Side-chain changes in a minibinder against a CRISPR-associated protein

The target was a CRISPR-associated protein, or possibly one domain of it, and the binder was a helical miniprotein of 63 residues.

Target sequence: MAALYLLFSHDLTEQQKKEAYEKLEVVKIHYLPDNLKLLWSQIPPEASVIAEYIRPIKNWLEERVKEGDYIVIQGDFGATYQMVKWAFSKGLKPIYATTKRQVVESRNKEEVIIKRVFQHVRFRLYEED

Starting binder: NELAYFAAMVNLMTRLLEVREDGGGPEEEAALRAQAKAFYDYLLANSDNEYIRFILDFYKEFL

Predicted structure:
């Protein structure tokens, strides 16, 4: 039975949790401790090298993950690339959430407000080929 | 070297937060906090690495 880990700067929506339990059939969703979630979410754009700064996240995962577990990986492009490669090397199933943009009109008293809303579509496996 | 100190601080902070969440004993929590703070204080005083200092600013709330 598989678990789901999150390298993701946001909380999962209820729709995303439902998909994880029902379609991926995971038995548990593991969140990072808050300090590691913060580390993942705050990769500075000025840093030329990040591998050693995200190593504590990798170490935390290595003590817990099992072959066949899912891991959502979304964030800084460079950090994402490193962690997707690592996940494959550990026999994990790295995934990301796909969305589609919807334009929603709403009225706020005397104004029409147009905003973009991103609707979750599915989790998709990263591909190695 | 400061990268080793940074990694140690992050690891100790992680364990501190886990003990707090799991309801560990107050002696274990106090020891982890003291160790994490020692590395935090060293980095705050001695590091001029912008990324490390940025993370320290966020991490102080956990101590």
């Amino acid at each position: 039975m598989a678990a789901l880990y999150l390298l993701f700067s946001h909380d999962l929506t209820e729709q995303q949790k439902k998909e994880a339990y029902e379609k991926l059939e995971v038995v548990k969703i593991h969140y990072l401790p808050d300090n590691l979630k913060l580390l993942w979410s705050q990769i500075p754009p000025e840093a030329s090298v990040i591998a050693e700064y995200i190593r504590p996240i990798k170490n935390w995962l290595e003590e817990r993950v099992k072959e066949g577990d899912y891991i959502v990986i979304q964030g800084d492009f460079g950090a994402t690339y490193q962690m997707v490669k690592w996940a494959f090397s550990k026999g994990l199933k790295p995934i990301y959430a796909t969305t589609k943009r919807q334009v929603v009109e709403s009225r706020n008293k005397e104004e029409v407000i147009i905003k973009r809303v991103f609707q979750h579509v599915r989790f998709r496996l990263y591909e190695e080929d | 070297n400061e990268l080793a100190y940074f990694a140690a601080m992050v690891n100790l902070m992680t364990r501190l937060l886990e003990v707090r969440e799991d309801g560990g004993g107050p002696e274990e929590e106090a020891a982890l906090r003291a160790q994490a703070k020692a590395f935090y204080d060293y980095l705050l005083a001695n590091s001029d690495n912008e990324y490390i200092r940025f993370i320290l600013d966020f991490y102080k709330e956990f101590l």

The site on the target comprised a helical stretch from Asp34 to Leu39, another from Glu52 to Arg64, and nearby loop residues, including Pro33 and several between Gln42 and Ser48. The binder faced it with its first and third helices. All structures and binding outcomes here came from computation, and none was measured. Each step was compared with the parent, meaning the best design up to that point.

1. With Phe58Val, predicted binding improved. On the binder's third helix, Phe58 had rested against the target's Leu38 and Gln42, while valine kept only Leu38. A small hydrophobic group was apparently enough here, though the contacts did not explain why it did better. This variant became the parent.

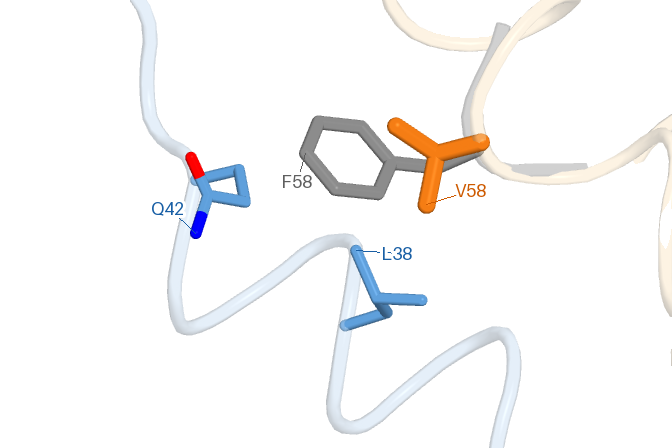
Phe58Val beside target Leu38 and Gln42, with the old side chain in gray, the new one in orange and target residues in blue. The close-ups each come from a single predicted structure, whose polar contacts are dashed; the text counts only contacts that most of the models share.

2. Phe54Gln seemed to hurt binding badly in the model. The ring of Phe54, also on the third helix, had lain against target Gln42, and with glutamine the binder could no longer be placed reliably. A flexible polar chain was probably a poor replacement for that broad nonpolar face.

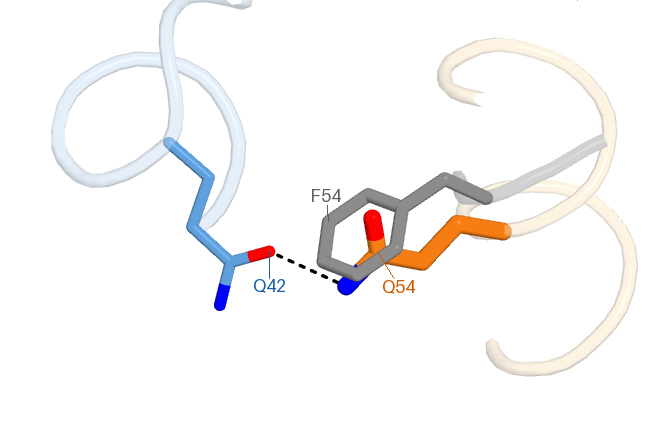
Phe54Gln with target Gln42.

3. Swapping in Phe6Leu+Ile55Tyr+Phe62Thr left a much weaker predicted binder. In the parent, Phe6 on the first helix met target Tyr53, Ile55 met Leu39, and Phe62 covered Asp34, Asn35 and Leu38. The variant had no dependable pose. Two rings had been removed and another added, so no single substitution could be blamed.

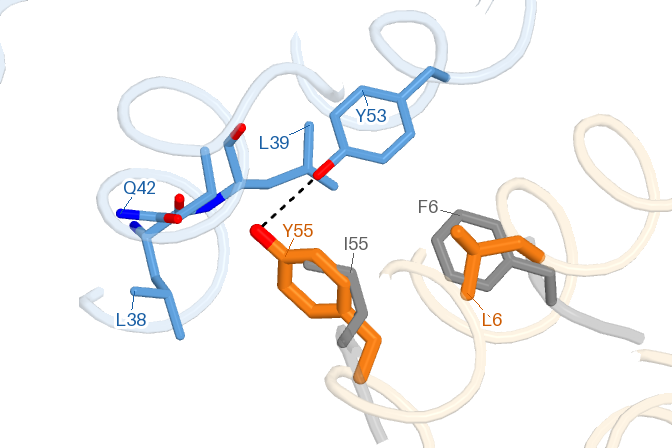
Ile55Tyr and Phe6Leu with target Leu38, Leu39, Gln42 and Tyr53.

4. The Glu18Asp variant was predicted to bind less tightly than the parent. From the first helix, Glu18 had touched target Pro33, hydrogen-bonded to Trp60 and formed a salt bridge with Arg64. Aspartate kept the charge, yet the placement became uncertain. Being one carbon shorter, it may have fallen short of those partners.

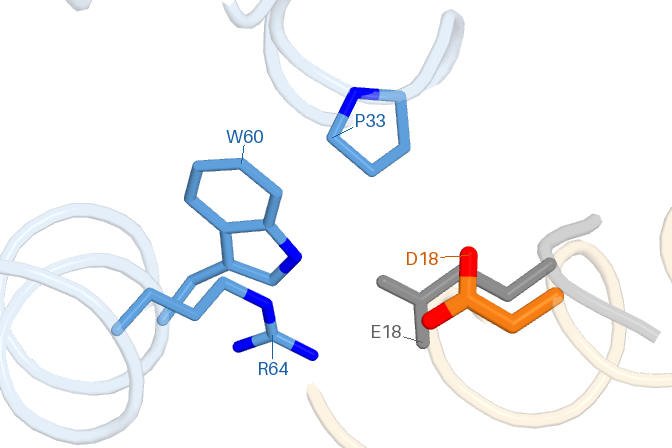
Glu18Asp with target Pro33, Trp60 and Arg64.

5. When it came to Tyr51Arg, modelled binding got worse. Tyr51, early in the third helix, had contacted the target's Leu39, Pro44 and Tyr53. Arginine retained only Pro44, and binder Leu3 also lost touch with target Tyr53. This largely nonpolar patch seemed to suit a ring better than a long charged chain.

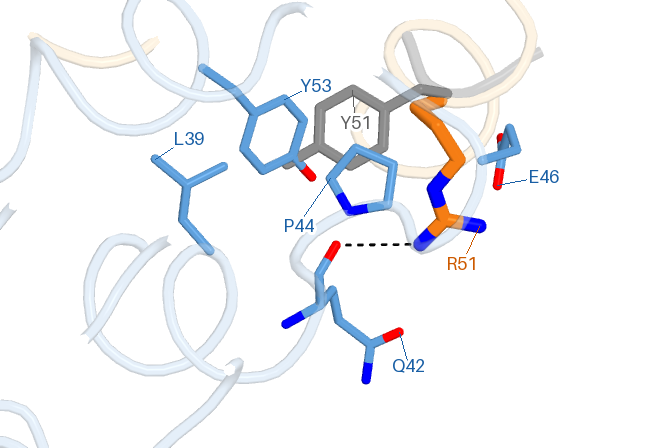
Tyr51Arg with target Leu39, Gln42, Pro44, Glu46 and Tyr53.

6. Val10Leu looked very harmful to predicted binding. Val10, in the first helix, had sat against target Pro56 and made a backbone hydrogen bond to Asn35. Leucine gave no trustworthy pose. Since both side chains are hydrophobic, the extra bulk in a close-fitting spot was the likelier problem.

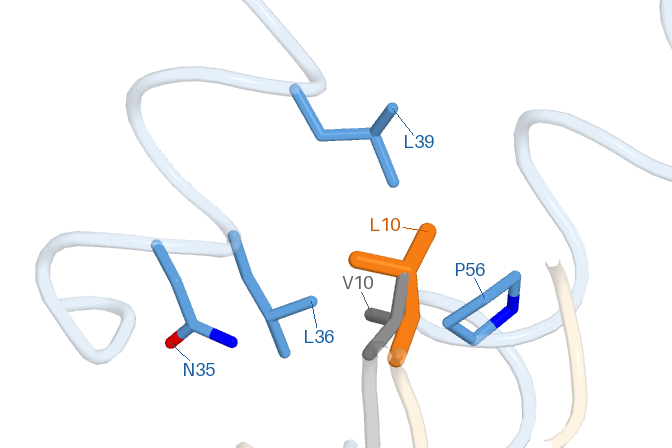
Val10Leu with target Asn35, Leu36, Leu39 and Pro56.

7. Putting in Met13Thr+Leu17Arg+Phe54Leu weakened the binder in the prediction. Met13 and Leu17 on the first helix had both leaned on target Asn35, with Leu17 also reaching Asp34, while Phe54 met Gln42. The model could not settle on a placement for the variant. Lost nonpolar cover was a plausible cause, but the three effects could not be separated.

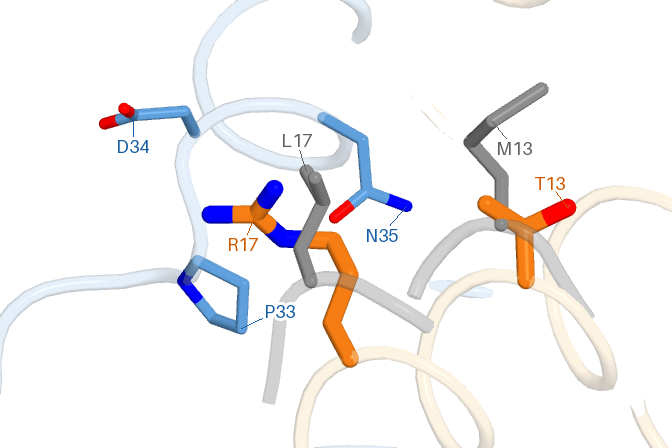
Leu17Arg and Met13Thr with target Pro33, Asp34 and Asn35.

8. The Glu61Gln variant was computed to bind more tightly than the parent. Glu61, near the end of the third helix, had no consistent partner, and glutamine only grazed target Leu38. So faint a contact hardly explained the gain, although shedding a negative charge at the rim may have helped. The substitution was carried forward.

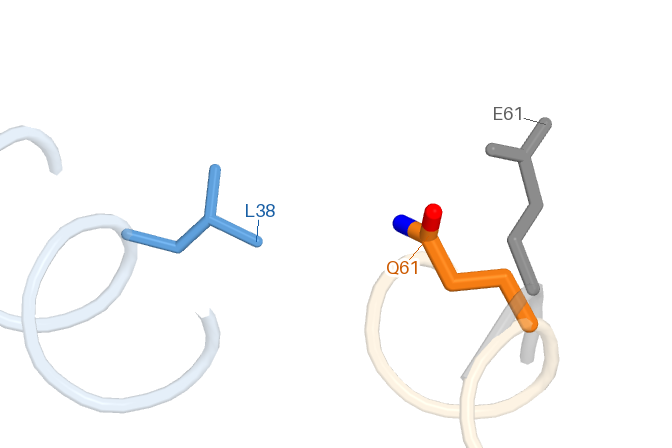
Glu61Gln with target Leu38.

9. With Met13Ile+Tyr51Lys+Tyr59Phe, predicted binding fell sharply. Ile13 still met target Asn35. Lys51 kept Pro44 but exchanged Leu39 and Tyr53 for the loop residues Glu46 and Ala47. Phe59 touched Asn35 and Leu38 but, lacking the hydroxyl, lost tyrosine's hydrogen bond to the Asn35 backbone. Binder Leu3 and Ile55 also came away from target Tyr53 and Leu39, respectively. The changes at position 51 echoed step 5, though the other substitutions may have contributed.

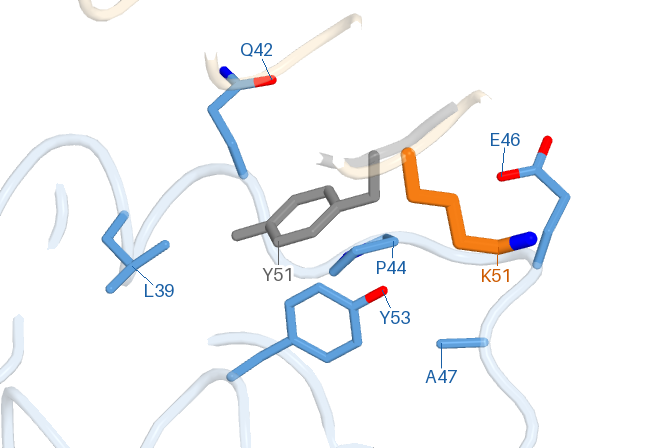
Tyr51Lys with target Leu39, Gln42, Pro44, Glu46, Ala47 and Tyr53.

10. Leu17Ser appeared to hurt binding in the model. Leucine had rested on target Asn35, whereas serine merely brushed Pro33, Asp34 and Asn35. In this pose, the smaller side chain apparently gave up surface contact without earning a hydrogen bond in return.

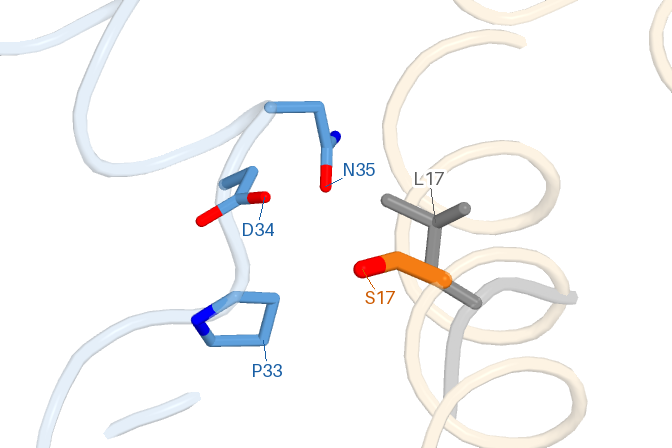
Leu17Ser with target Pro33, Asp34 and Asn35.

11. Swapping in Phe62Leu made for a far weaker predicted binder. Phe62, at the end of the third helix, had spanned target Asp34, Asn35 and Leu38, and with leucine no reliable pose emerged. The parent's arrangement seemed to depend on the reach of that ring.

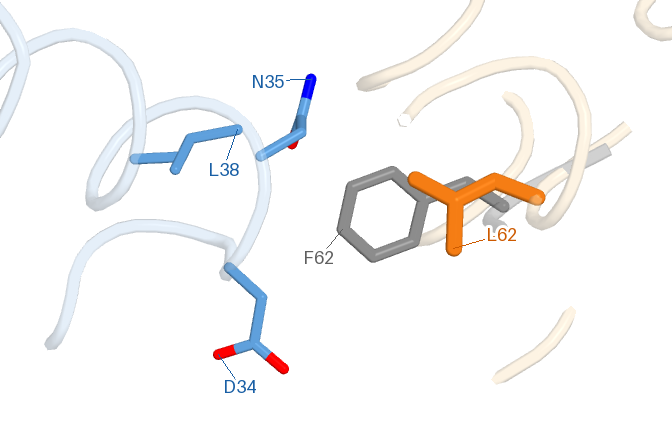
Phe62Leu with target Asp34, Asn35 and Leu38.

12. The Leu3Ile+Val10Glu+Val58Leu variant was predicted to bind much less tightly than the parent. Ile3 lost leucine's contacts with target Glu52 and Tyr53. Glu10 stayed by Pro56 and hydrogen-bonded to Asn35, while Leu58 reached beyond Leu38 to Leu39 and Gln42. Elsewhere, binder Tyr51 gained target Glu52 and Phe54 gained Pro44, but Phe6 and Asn49 lost Tyr53, and Thr14 lost Leu36. The new contacts evidently did not compensate, and a charge beside nonpolar Pro56 may have added a cost.

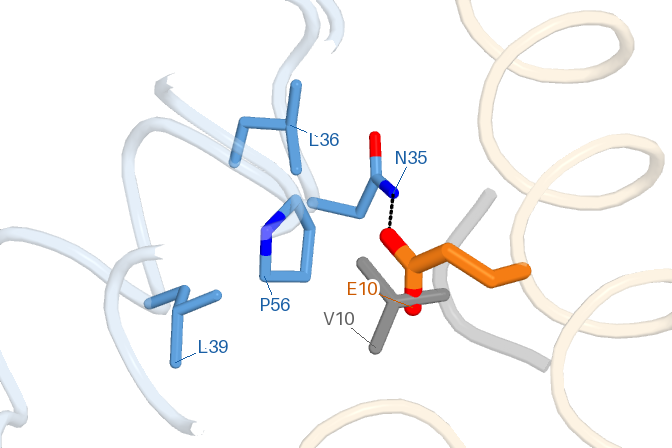
Val10Glu with target Asn35, Leu36, Leu39 and Pro56.

13. As for Leu17Tyr+Asn49Leu+Gln61Met, modelled binding stayed about where it was. Tyr17 moved from target Asn35 to Pro33 and Asp34, hydrogen-bonding to the latter. In a binder loop, Leu49 could not keep asparagine's hydrogen bond to target Tyr53, and Met61 lost the faint touch on Leu38. Binder Tyr51 and Tyr59 picked up contacts while Leu3, Val10 and Met13 gave some up. Gains and losses may have cancelled, and the parent was retained.

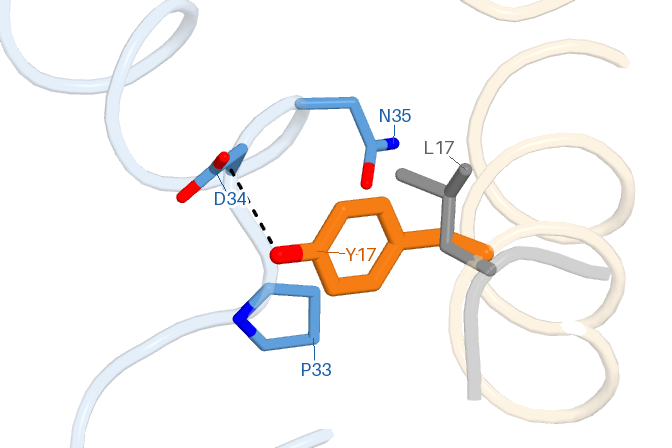
Leu17Tyr with target Pro33, Asp34 and Asn35.

14. Leu17Arg+Glu18Gln+Tyr59Arg seemed to damage predicted binding severely. Leu17 and Tyr59 had both engaged target Asn35, and Glu18 had paired with Arg64. The variant could not be positioned with any certainty. Removing the salt bridge and crowding two long cations around Asn35 were both possible causes.

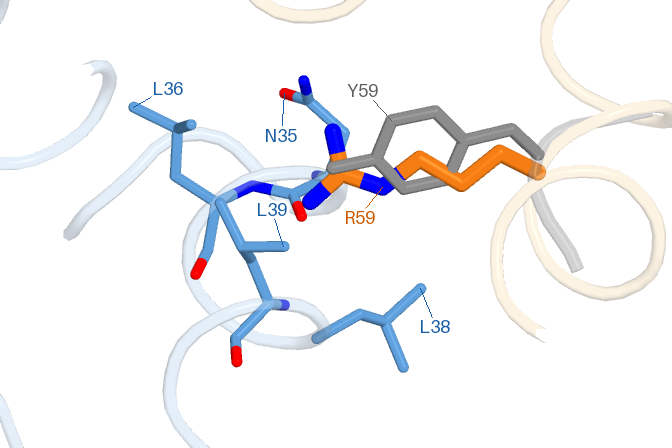
Tyr59Arg with target Asn35, Leu36, Leu38 and Leu39, the variant overlaid on the parent's pose.

15. Introducing Ile55Ser left the binder much weaker in the model. Ile55, midway along the third helix, had made a hydrophobic contact with target Leu39, and serine gave no credible placement. A small hydroxyl group presumably left that leucine poorly covered.

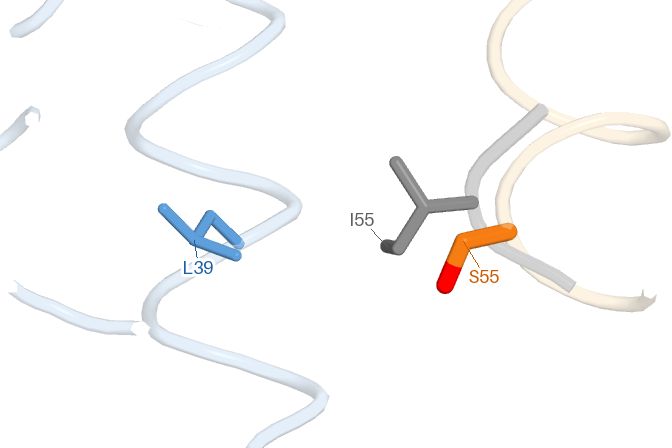
Ile55Ser with target Leu39.

16. The Val10Asn+Leu17Ser+Phe62Leu variant was predicted to bind far more tightly and became the parent. The pose shifted. Asn10 stayed against target Pro56 without the earlier backbone bond to Asn35. Ser17 now met Pro33 and Asp34 and hydrogen-bonded to Asn35, including its backbone. Leu62 kept Asn35 and Leu38 but not Asp34. Binder Leu3 left target Glu52 and Tyr53, and Phe6 left Tyr53, while Tyr51 gained Glu52 and Phe54 gained Pro44 and Glu46. Leu17Ser and Phe62Leu had each scored worse alone, so their value apparently depended on the new seating. Val10Asn was never tried alone, and the credit belonged to the combination.

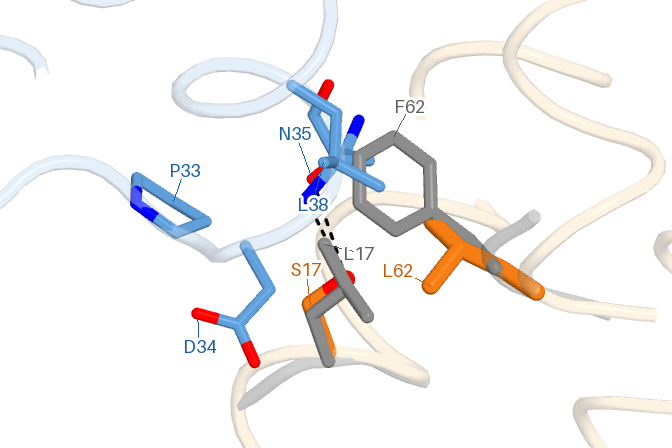
Phe62Leu and Leu17Ser with target Pro33, Asp34, Asn35 and Leu38, the previous binder overlaid on the new pose.

17. With Arg53Gln+Phe54Gln+Ile55Ser, predicted binding got much worse. Binder position 53 had no stable contact before or after. Gln54 kept target Pro44, Ala47 and Tyr53 but lost Glu46. Ile55 had been nestled against Leu39, Tyr53 and Pro56, whereas serine only skimmed the first two. Binder Gln61 gained a contact with target Leu38. Together with steps 2 and 15, this suggested that the middle of the third helix needed nonpolar bulk in either pose.

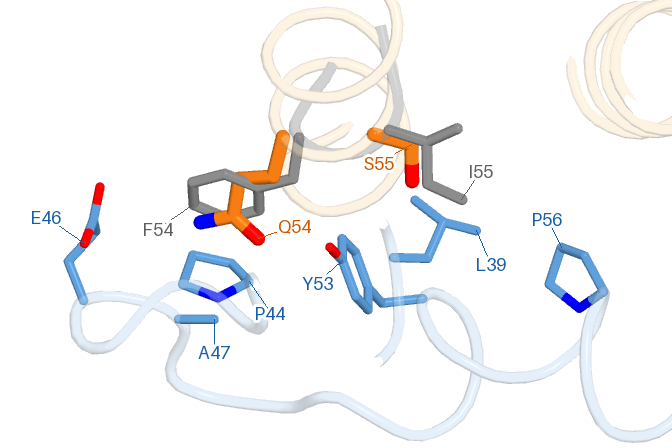
Phe54Gln and Ile55Ser with target Leu39, Pro44, Glu46, Ala47, Tyr53 and Pro56.

18. Tyr51Trp seemed to matter little for modelled binding. Tryptophan met the same target residues as tyrosine, Glu52 and Tyr53. Binder Phe6 gained a contact with target Pro56, and Glu50 a hydrogen bond to the Ser48 backbone, without clear benefit. Either aromatic ring apparently served, and the parent kept its tyrosine.

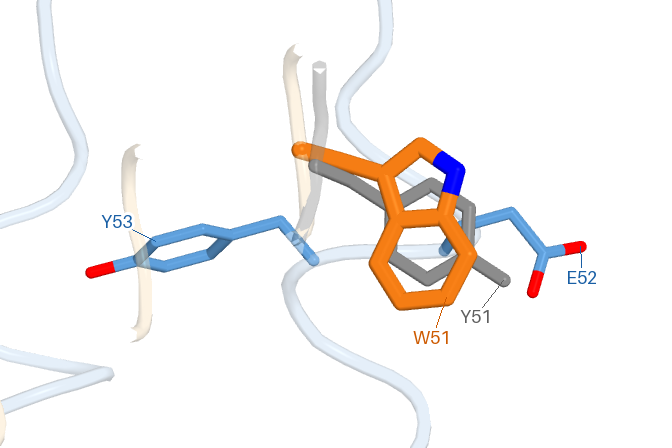
Tyr51Trp with target Glu52 and Tyr53.

The best design overall came from step 16 and carried Val10Asn+Leu17Ser+Phe58Val+Glu61Gln+Phe62Leu. Its predicted binding was far better than the starting binder's, and its interface was modelled with confidence.

Final binder: NELAYFAAMNNLMTRLSEVREDGGGPEEEAALRAQAKAFYDYLLANSDNEYIRFILDVYKQLL

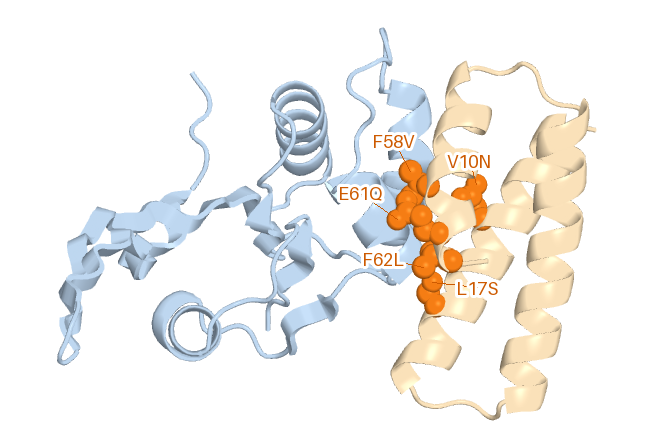
The final complex, with the target in pale blue, the binder in pale orange and side chains that differ from the start as orange spheres.

Taken together, the predictions favored a nonpolar face on the binder's third helix: an aromatic at 51 against target Glu52 and Tyr53, phenylalanine at 54 against Tyr53 and the Pro44 loop, and isoleucine at 55 over Leu39, Tyr53 and Pro56. Valine was preferred to phenylalanine at 58, beside target Leu38. Neutral glutamine was preferred to glutamate at 61, where it finally hydrogen-bonded to target Gln42.

The other focus was target Asn35, which in the final model had hydrogen bonds from binder Thr14, Ser17 and Tyr59, with Met13 and Leu62 alongside. Ser17 and Leu62 were favored only as a set with Asn10, next to target Pro56. Binder Glu18 did better than aspartate in the earlier pose, although it ended up contacting only Pro33. The predictions argued against small or polar replacements at 54 and 55, long cations at 51, leucine at 10 in the earlier pose, and assuming that a substitution would behave alone as it did in combination.